# Substitutions in a minibinder against a bacterial DUF6036 protein

The target was a DUF6036 domain-containing protein from bacteria.

Target sequence: MNRDFSELLRAFNDHKVDYLVVGAHALAAHGHVRATKDLDVWIRPEIENARRTLQALESYGAPLHDLTEKDLAVPGTVFQIGIPPLRIVILTRIDGVEFAVAWQDRLHTNFGNESAWVISLKHLIANKKASGRPQDLVDVQTIEDGLS

Starting binder sequence: QLDRVSRLLYVVFDGNLSDLRDELDDFIDIVQERYSDVSGAELIIAVPQDRDLSDAERRRLKRAIRRIVRAVARDHGINLRALRIRIIFRRRQ

The predicted pose of the binder on its target:
Amino acid sequence: MNRDFSELLRAFNDHKVDYLVVGAHALAAHGHVRATKDLDVWIRPEIENARRTLQALESYGAPLHDLTEKDLAVPGTVFQIGIPPLRIVILTRIDGVEFAVAWQDRLHTNFGNESAWVISLKHLIANKKASGRPQDLVDVQTIEDGLS
Amino acid sequence: QLDRVSRLLYVVFDGNLSDLRDELDDFIDIVQERYSDVSGAELIIAVPQDRDLSDAERRRLKRAIRRIVRAVARDHGINLRALRIRIIFRRRQ
Repeated sequence: MNRDFSELLRAFNDHKVDYLVVGAHALAAHGHVRATKDLDVWIRPEIENARRTLQALESYGAPLHDLTEKDLAVPGTVFQIGIPPLRIVILTRIDGVEFAVAWQDRLHTNFGNESAWVISLKHLIANKKASGRPQDLVDVQTIEDGLS
Repeated sequence: QLDRVSRLLYVVFDGNLSDLRDELDDFIDIVQERYSDVSGAELIIAVPQDRDLSDAERRRLKRAIRRIVRAVARDHGINLRALRIRIIFRRRQ
């Protein structure tokens, strides 16, 4: 985890944002490291959490470009900050699982000197199966082979 | 149905139009990794600018951006009728 990603996660923690790290960094947290260009963060799509998320992004120094609380309170928003290798992607929805369900099984882990909430392995698998892209299915097979 | 459709997709690029195609290509890959169907979605592209643009400059940029979006959408198998494209010009602060 590079330092800029840790600083984003610190801002989210400091502002009490409900979030889950997903994607390749979540895969890495479960022991399956592969290269990635970005940090994927899934937030609870509710108005109070959206407000806290905007405050955290401002504290981090992100350019918001008319992003509103309403944008982050509705499932299906994708907001991107920066460019590779420092790209951060904020999501309000992923396929295959609802945020409230995934939140119940969240894991607390360390990313360098910062802590973060991470999607459970079960729900990461569910997301990748629902997405169904070739890399996602390879990731599922890698995970399932390691569980035998 | 409503749980399949994103009503707002929001892309912010660094304002370098020459890199826009690669940035959109990567962004569409990200969206397709997370969503199986983008029908009915609105793709919003925010263009930070260091100065106010004239109406003619804005029209030229919109045409260029739309051409790039159409090329990327075609490369990814996305039906152009399924996407609404909105281009926003904002001052860099």

Every structure and binding outcome described here came from computation, not from experiment.

## Step 1

With F to M at position 27 and R to A at position 90, the binder was predicted to bind worse. Neither version had a reliable placement on the target, so contacts could not explain the decline. The starting design remained the parent sequence.

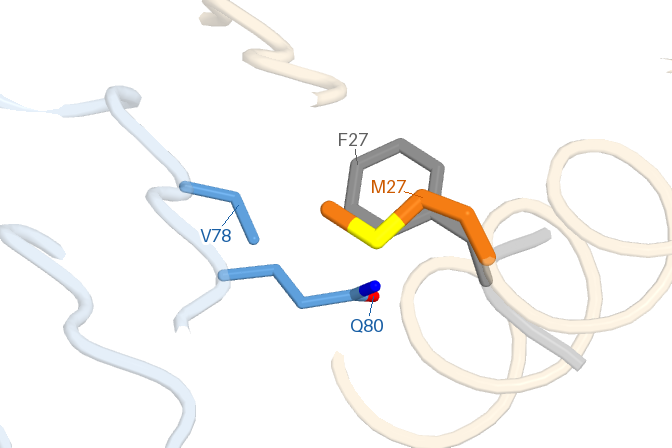
F to M at position 27 near target V78 and Q80, with the old side chain gray, the new one orange and target residues blue. Only one of the repeated predictions is pictured each time, with dashes for its possible hydrogen bonds; the text goes by what most predictions agree on, which may be fewer bonds.

## Step 2

Y to S at position 10 had a neutral predicted effect and was dropped. It traded an aromatic ring on the binder's first strand for a small polar group, and the binding mode stayed uncertain.

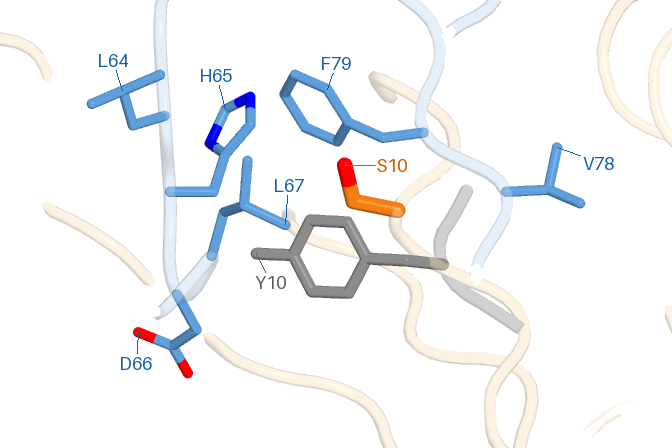
Y to S at position 10, with target H65, D66, L67 and F79.

## Step 3

Y to F at position 10 and Q to E at position 32 came out level in the prediction. Binder F10 lay against target Q80, and E32, on the first helix, against target R133. The parent sequence had no dependable pose for comparison, and it was retained.

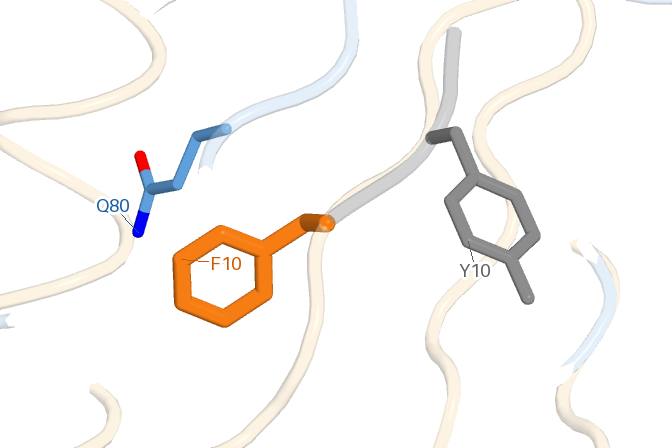
Y to F at position 10 beside target Q80, with the old binder overlaid on the new pose.

## Step 4

Predicted binding was also essentially unchanged by L to G at position 8 with Y to F at position 10. The binder could not be placed reliably with or without these first-strand substitutions, and neither was kept.

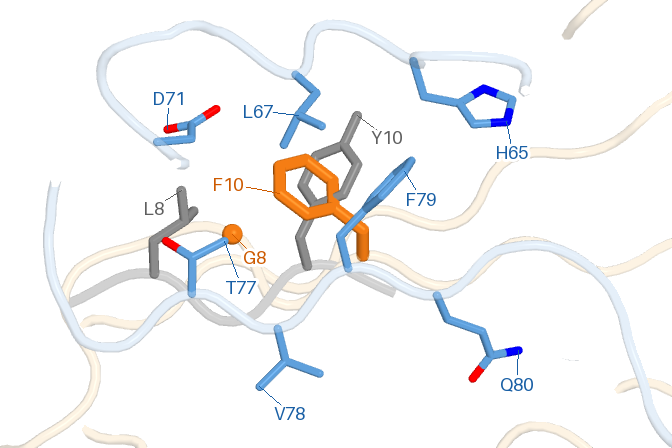
L to G at position 8 and Y to F at position 10, with target L67, D71, T77 and F79.

## Step 5

After I to R at position 44, the binder was predicted to bind far better. A previously uncertain complex now had a defined pose, in which R44, on the binder's second strand, formed a salt bridge with target D66. Isoleucine cannot pair with a carboxylate, so the new charge plausibly anchored the binder. This variant became the parent sequence.

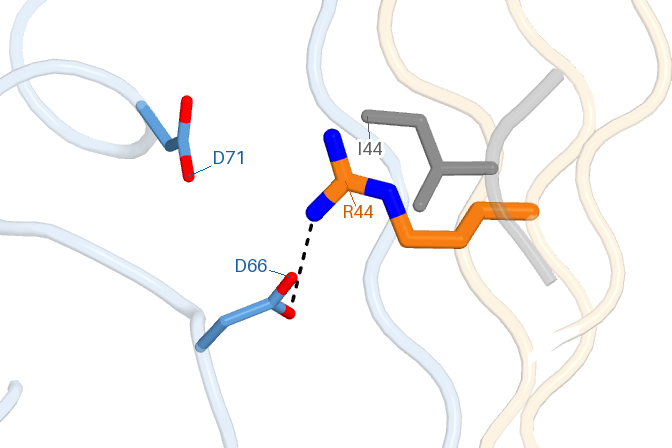
I to R at position 44, with target D66 and D71.

## Step 6

Y to W at position 10, together with R to D at position 86, had a large negative predicted effect. Binder W10 still touched target L67 and F79 and paired its backbone with V78 and Q80, but lacked tyrosine's hydrogen bond to D66. On the binder's third strand, the charge reversal removed R86's salt bridge to that same aspartate, and R44's bridge vanished too. Losing all three links to D66 probably mattered, though the substitutions could not be judged separately. Both were discarded.

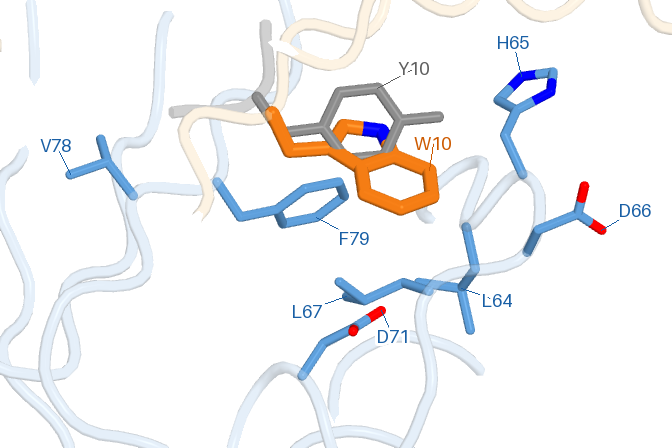
Y to W at position 10, with target H65, D66, L67 and F79.

## Step 7

The variant with Y to H at position 35 and R to Y at position 90 came out ahead in the prediction. In a binder loop, H35 kept tyrosine's hydrogen bond to the backbone of target R93 and added another to that residue, while its packing moved from V78 to G76. The backbone of binder residues 3 to 5 also gained hydrogen bonds to R93. Binder Y90 rested on target H65, as arginine had. The extra bonding around R93 may have explained the gain, and both substitutions entered the parent sequence.

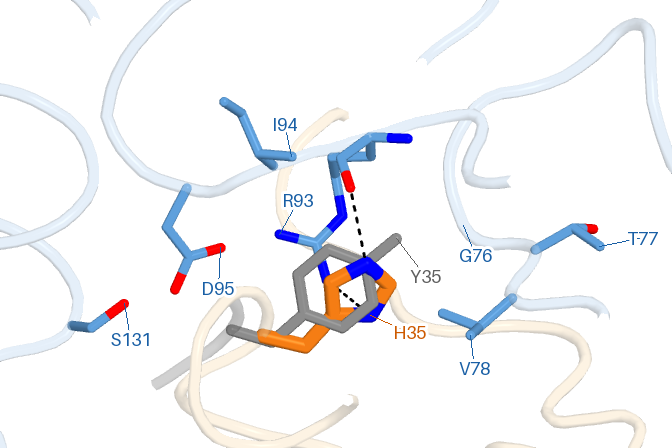
Y to H at position 35, with target G76, V78 and R93.

## Step 8

I to T at position 30 left predicted binding about the same and was not adopted. This binder helix position still packed against target V89, and the new hydroxyl hydrogen-bonded to target D38. The polar contact may simply have offset the smaller nonpolar surface.

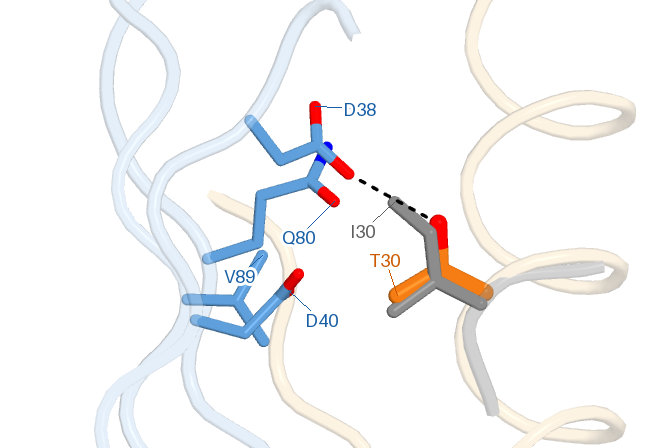
I to T at position 30, with target D38 and V89.

## Step 9

The predicted effect of Y to H at position 90 was neutral. Either ring leaned on target H65, suggesting that this contact did not require tyrosine specifically. The parent sequence kept Y90.

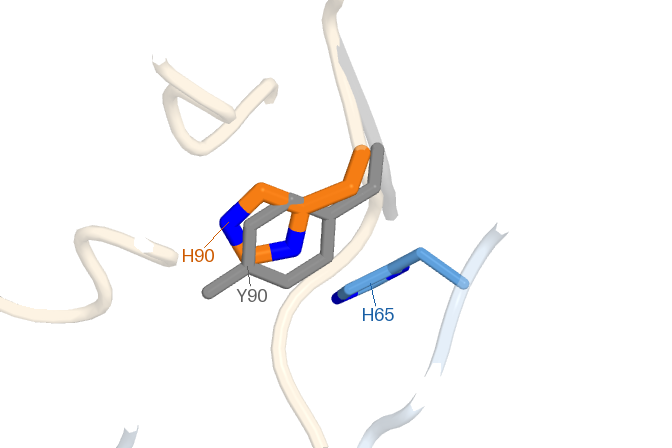
Y to H at position 90, beside target H65.

## Step 10

With L to V at position 8 and F to E at position 27, the binder came out far behind in the prediction. Binder L8 had touched target D71 and T77 and paired its backbone with G76 and V78, while F27 had covered V78 and Q80. The variant had no reliable pose. Shortening one hydrophobic side chain and charging another may have disrupted packing along the target's strand. Neither substitution was carried forward.

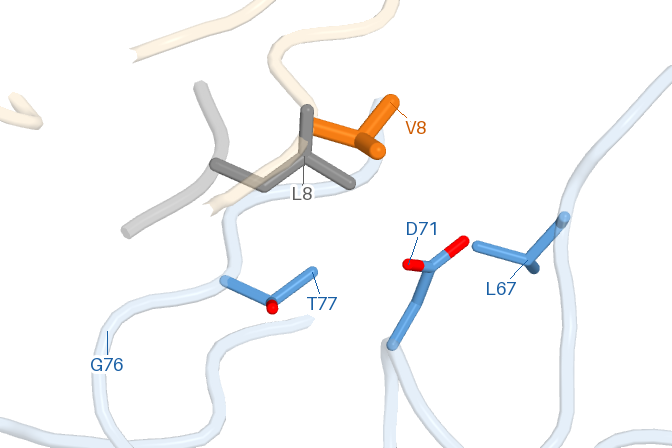
L to V at position 8, with target D71, G76 and T77.

## Step 11

D to S at position 3 and S to D at position 6 gave a binder predicted to bind worse. Removing binder D3 relieved a close approach to the like-charged target E98, but S3 found no lasting contact. Binder D6 only grazed target V74, whereas serine had hydrogen-bonded to R93. Backbone bonds from this loop to target R93 and G76 also disappeared, suggesting that it had come loose. The pair was rejected.

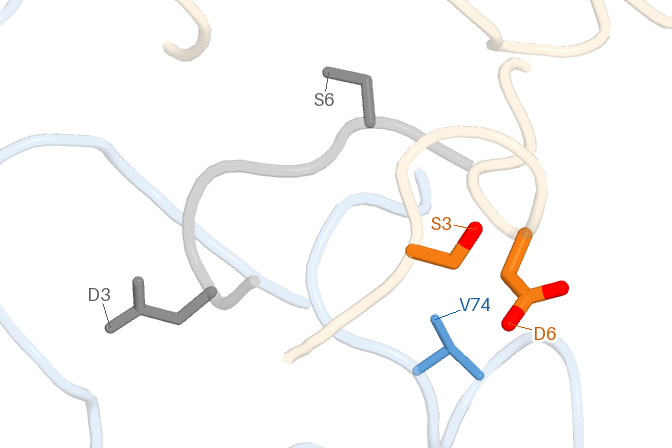
D to S at position 3 and S to D at position 6 near target V74, with the old binder overlaid on the new pose.

## Step 12

For S to L at position 36, the predicted effect was negative. The binder's loop serine had hydrogen-bonded to target D95 through both side chain and backbone. Leucine lost these bonds and settled against target V78, which binder V31 no longer touched. A small polar residue apparently suited this site better, and S36 stayed.

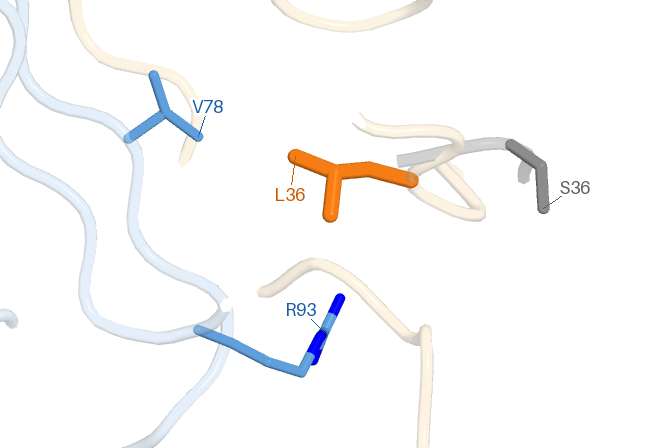
S to L at position 36, with target V78 and R93 and the old binder overlaid on the new pose.

## Step 13

R to F at position 7 with E to P at position 33 came out even in the prediction. Binder F7 still touched target G76 but lost the hydrogen bonds to P75 and G76. P33 lay against target R93, giving up glutamate's salt bridge to K128 along with its unfavorable proximity to D136. The pose shifted, and new hydrogen bonds from binder Y10 and V12 to target D66 and Q80 may have balanced the losses. The parent sequence was unchanged.

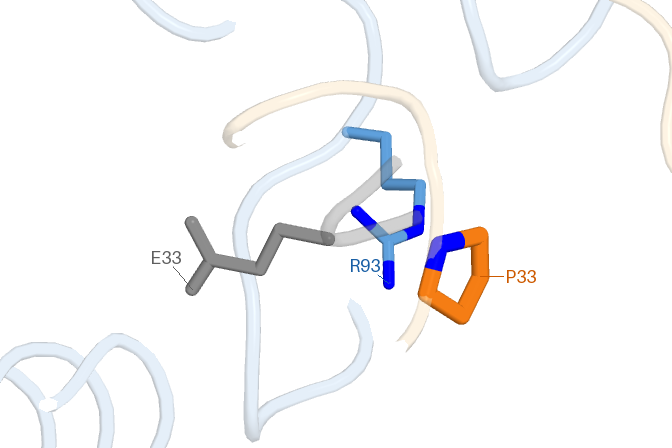
E to P at position 33 beside target R93, with the old binder overlaid on the new pose.

## Step 14

The binder carrying L to R at position 2 and R to Y at position 34 was predicted to bind better. Position 2 made no persistent contact in either form. On the binder's helix, R34 had packed against target D40, L91 and I94 and formed a salt bridge with D40. Y34 preserved that packing, reached V22, and hydrogen-bonded to D40 and the backbone of G23. A ring tipped with a hydroxyl plausibly suited this partly hydrophobic, partly polar site, although it was not tested alone. Both substitutions joined the parent sequence.

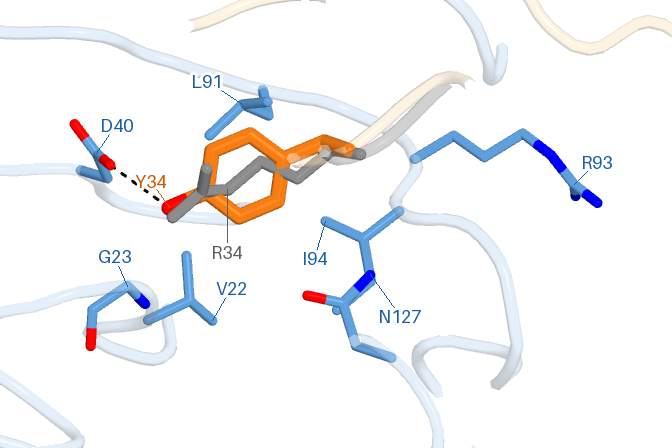
R to Y at position 34, with target V22, G23, D40, L91 and I94.

## Step 15

D to W at position 26 and D to E at position 29 had a neutral predicted effect and were set aside. The binder's helix lost salt bridges to target R87 and R133, although W26 still packed on R87 and E29 kept a backbone hydrogen bond to R133. Those bridges seemed not to be essential.

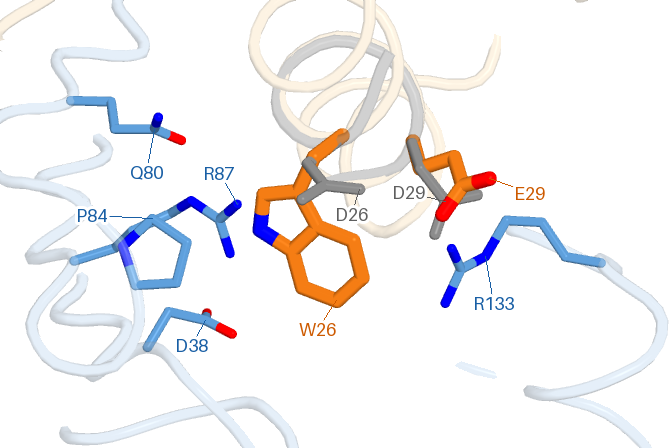
D to W at position 26 and D to E at position 29, with target R87 and R133.

## Step 16

Y to W at position 34, combined with Y to I at position 90, came out behind in the prediction. Binder W34 occupied the same site but lost the hydrogen bonds to target G23, D40 and D95, and binder E23 lost its salt bridge to target R87. Because I90 still touched target H65, the bulkier ring without a hydroxyl was the likelier cause, though this was not isolated. Neither substitution was kept.

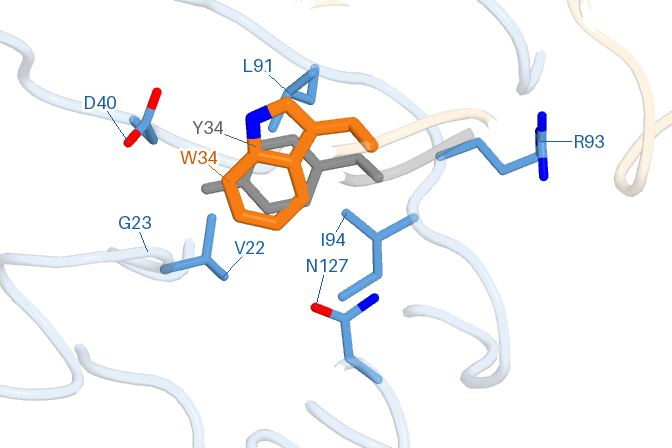
Y to W at position 34, with target V22, G23, D40, L91 and I94.

## Step 17

With E to T at position 33, the binder was predicted to bind about as well as before. Threonine removed a negative charge near target D40 and D136 and hydrogen-bonded to R133, but the backbone bond to S131 was lost. These effects may have cancelled, and binder E33 was retained.

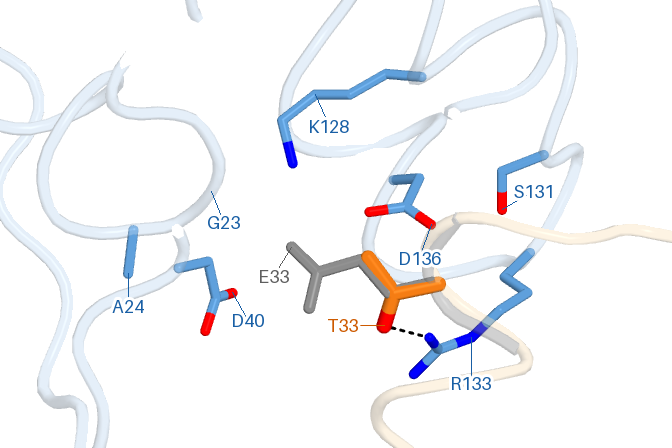
E to T at position 33, with target D40, S131, R133 and D136.

## What the predictions favored

The best design was the one from step 14, which carried the substitutions of steps 5, 7 and 14. It had a confidently modelled interface and was predicted to bind far better than the start.

Final binder sequence: QRDRVSRLLYVVFDGNLSDLRDELDDFIDIVQEYHSDVSGAELRIAVPQDRDLSDAERRRLKRAIRRIVRAVARDHGINLRALRIRIIFYRRQ

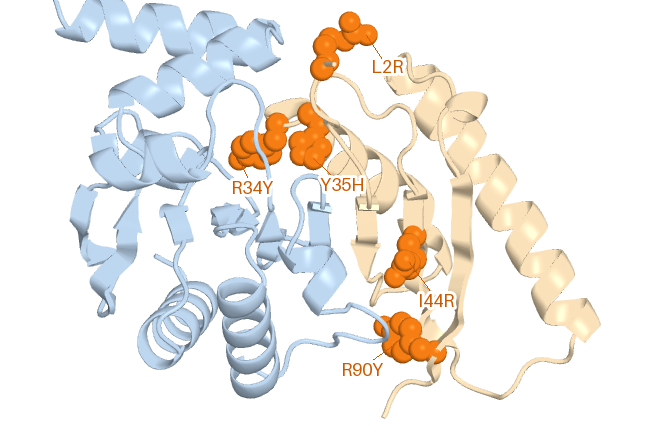
The final complex, with the target pale blue, the binder pale orange and side chains that differ from the start as orange spheres.

The predictions favored a binder strand paired with the target's backbone from G76 to Q80, with hydrophobic L8, V12 and F27 packed alongside. Target D66 was best met by positive charges at binder positions 44 and 86 and a tyrosine hydroxyl at position 10. R44 had the clearest support, since it gave a large predicted gain alone.

At the end of the binder's helix, the favored design placed tyrosine at position 34 among target V22, D40, L91 and I94, histidine at 35 by R93, and a small hydrogen-bonding serine at 36 against D95. Binder positions 26, 29, 30, 33 and 90 tolerated the alternatives tried in the neutral steps.

The predictions argued against leucine at position 36. On the less direct evidence of paired substitutions, they also disfavored negative charge at binder positions 6, 27 and 86, a shorter side chain at 8, and tryptophan in place of the hydrogen-bonding tyrosines at 10 and 34.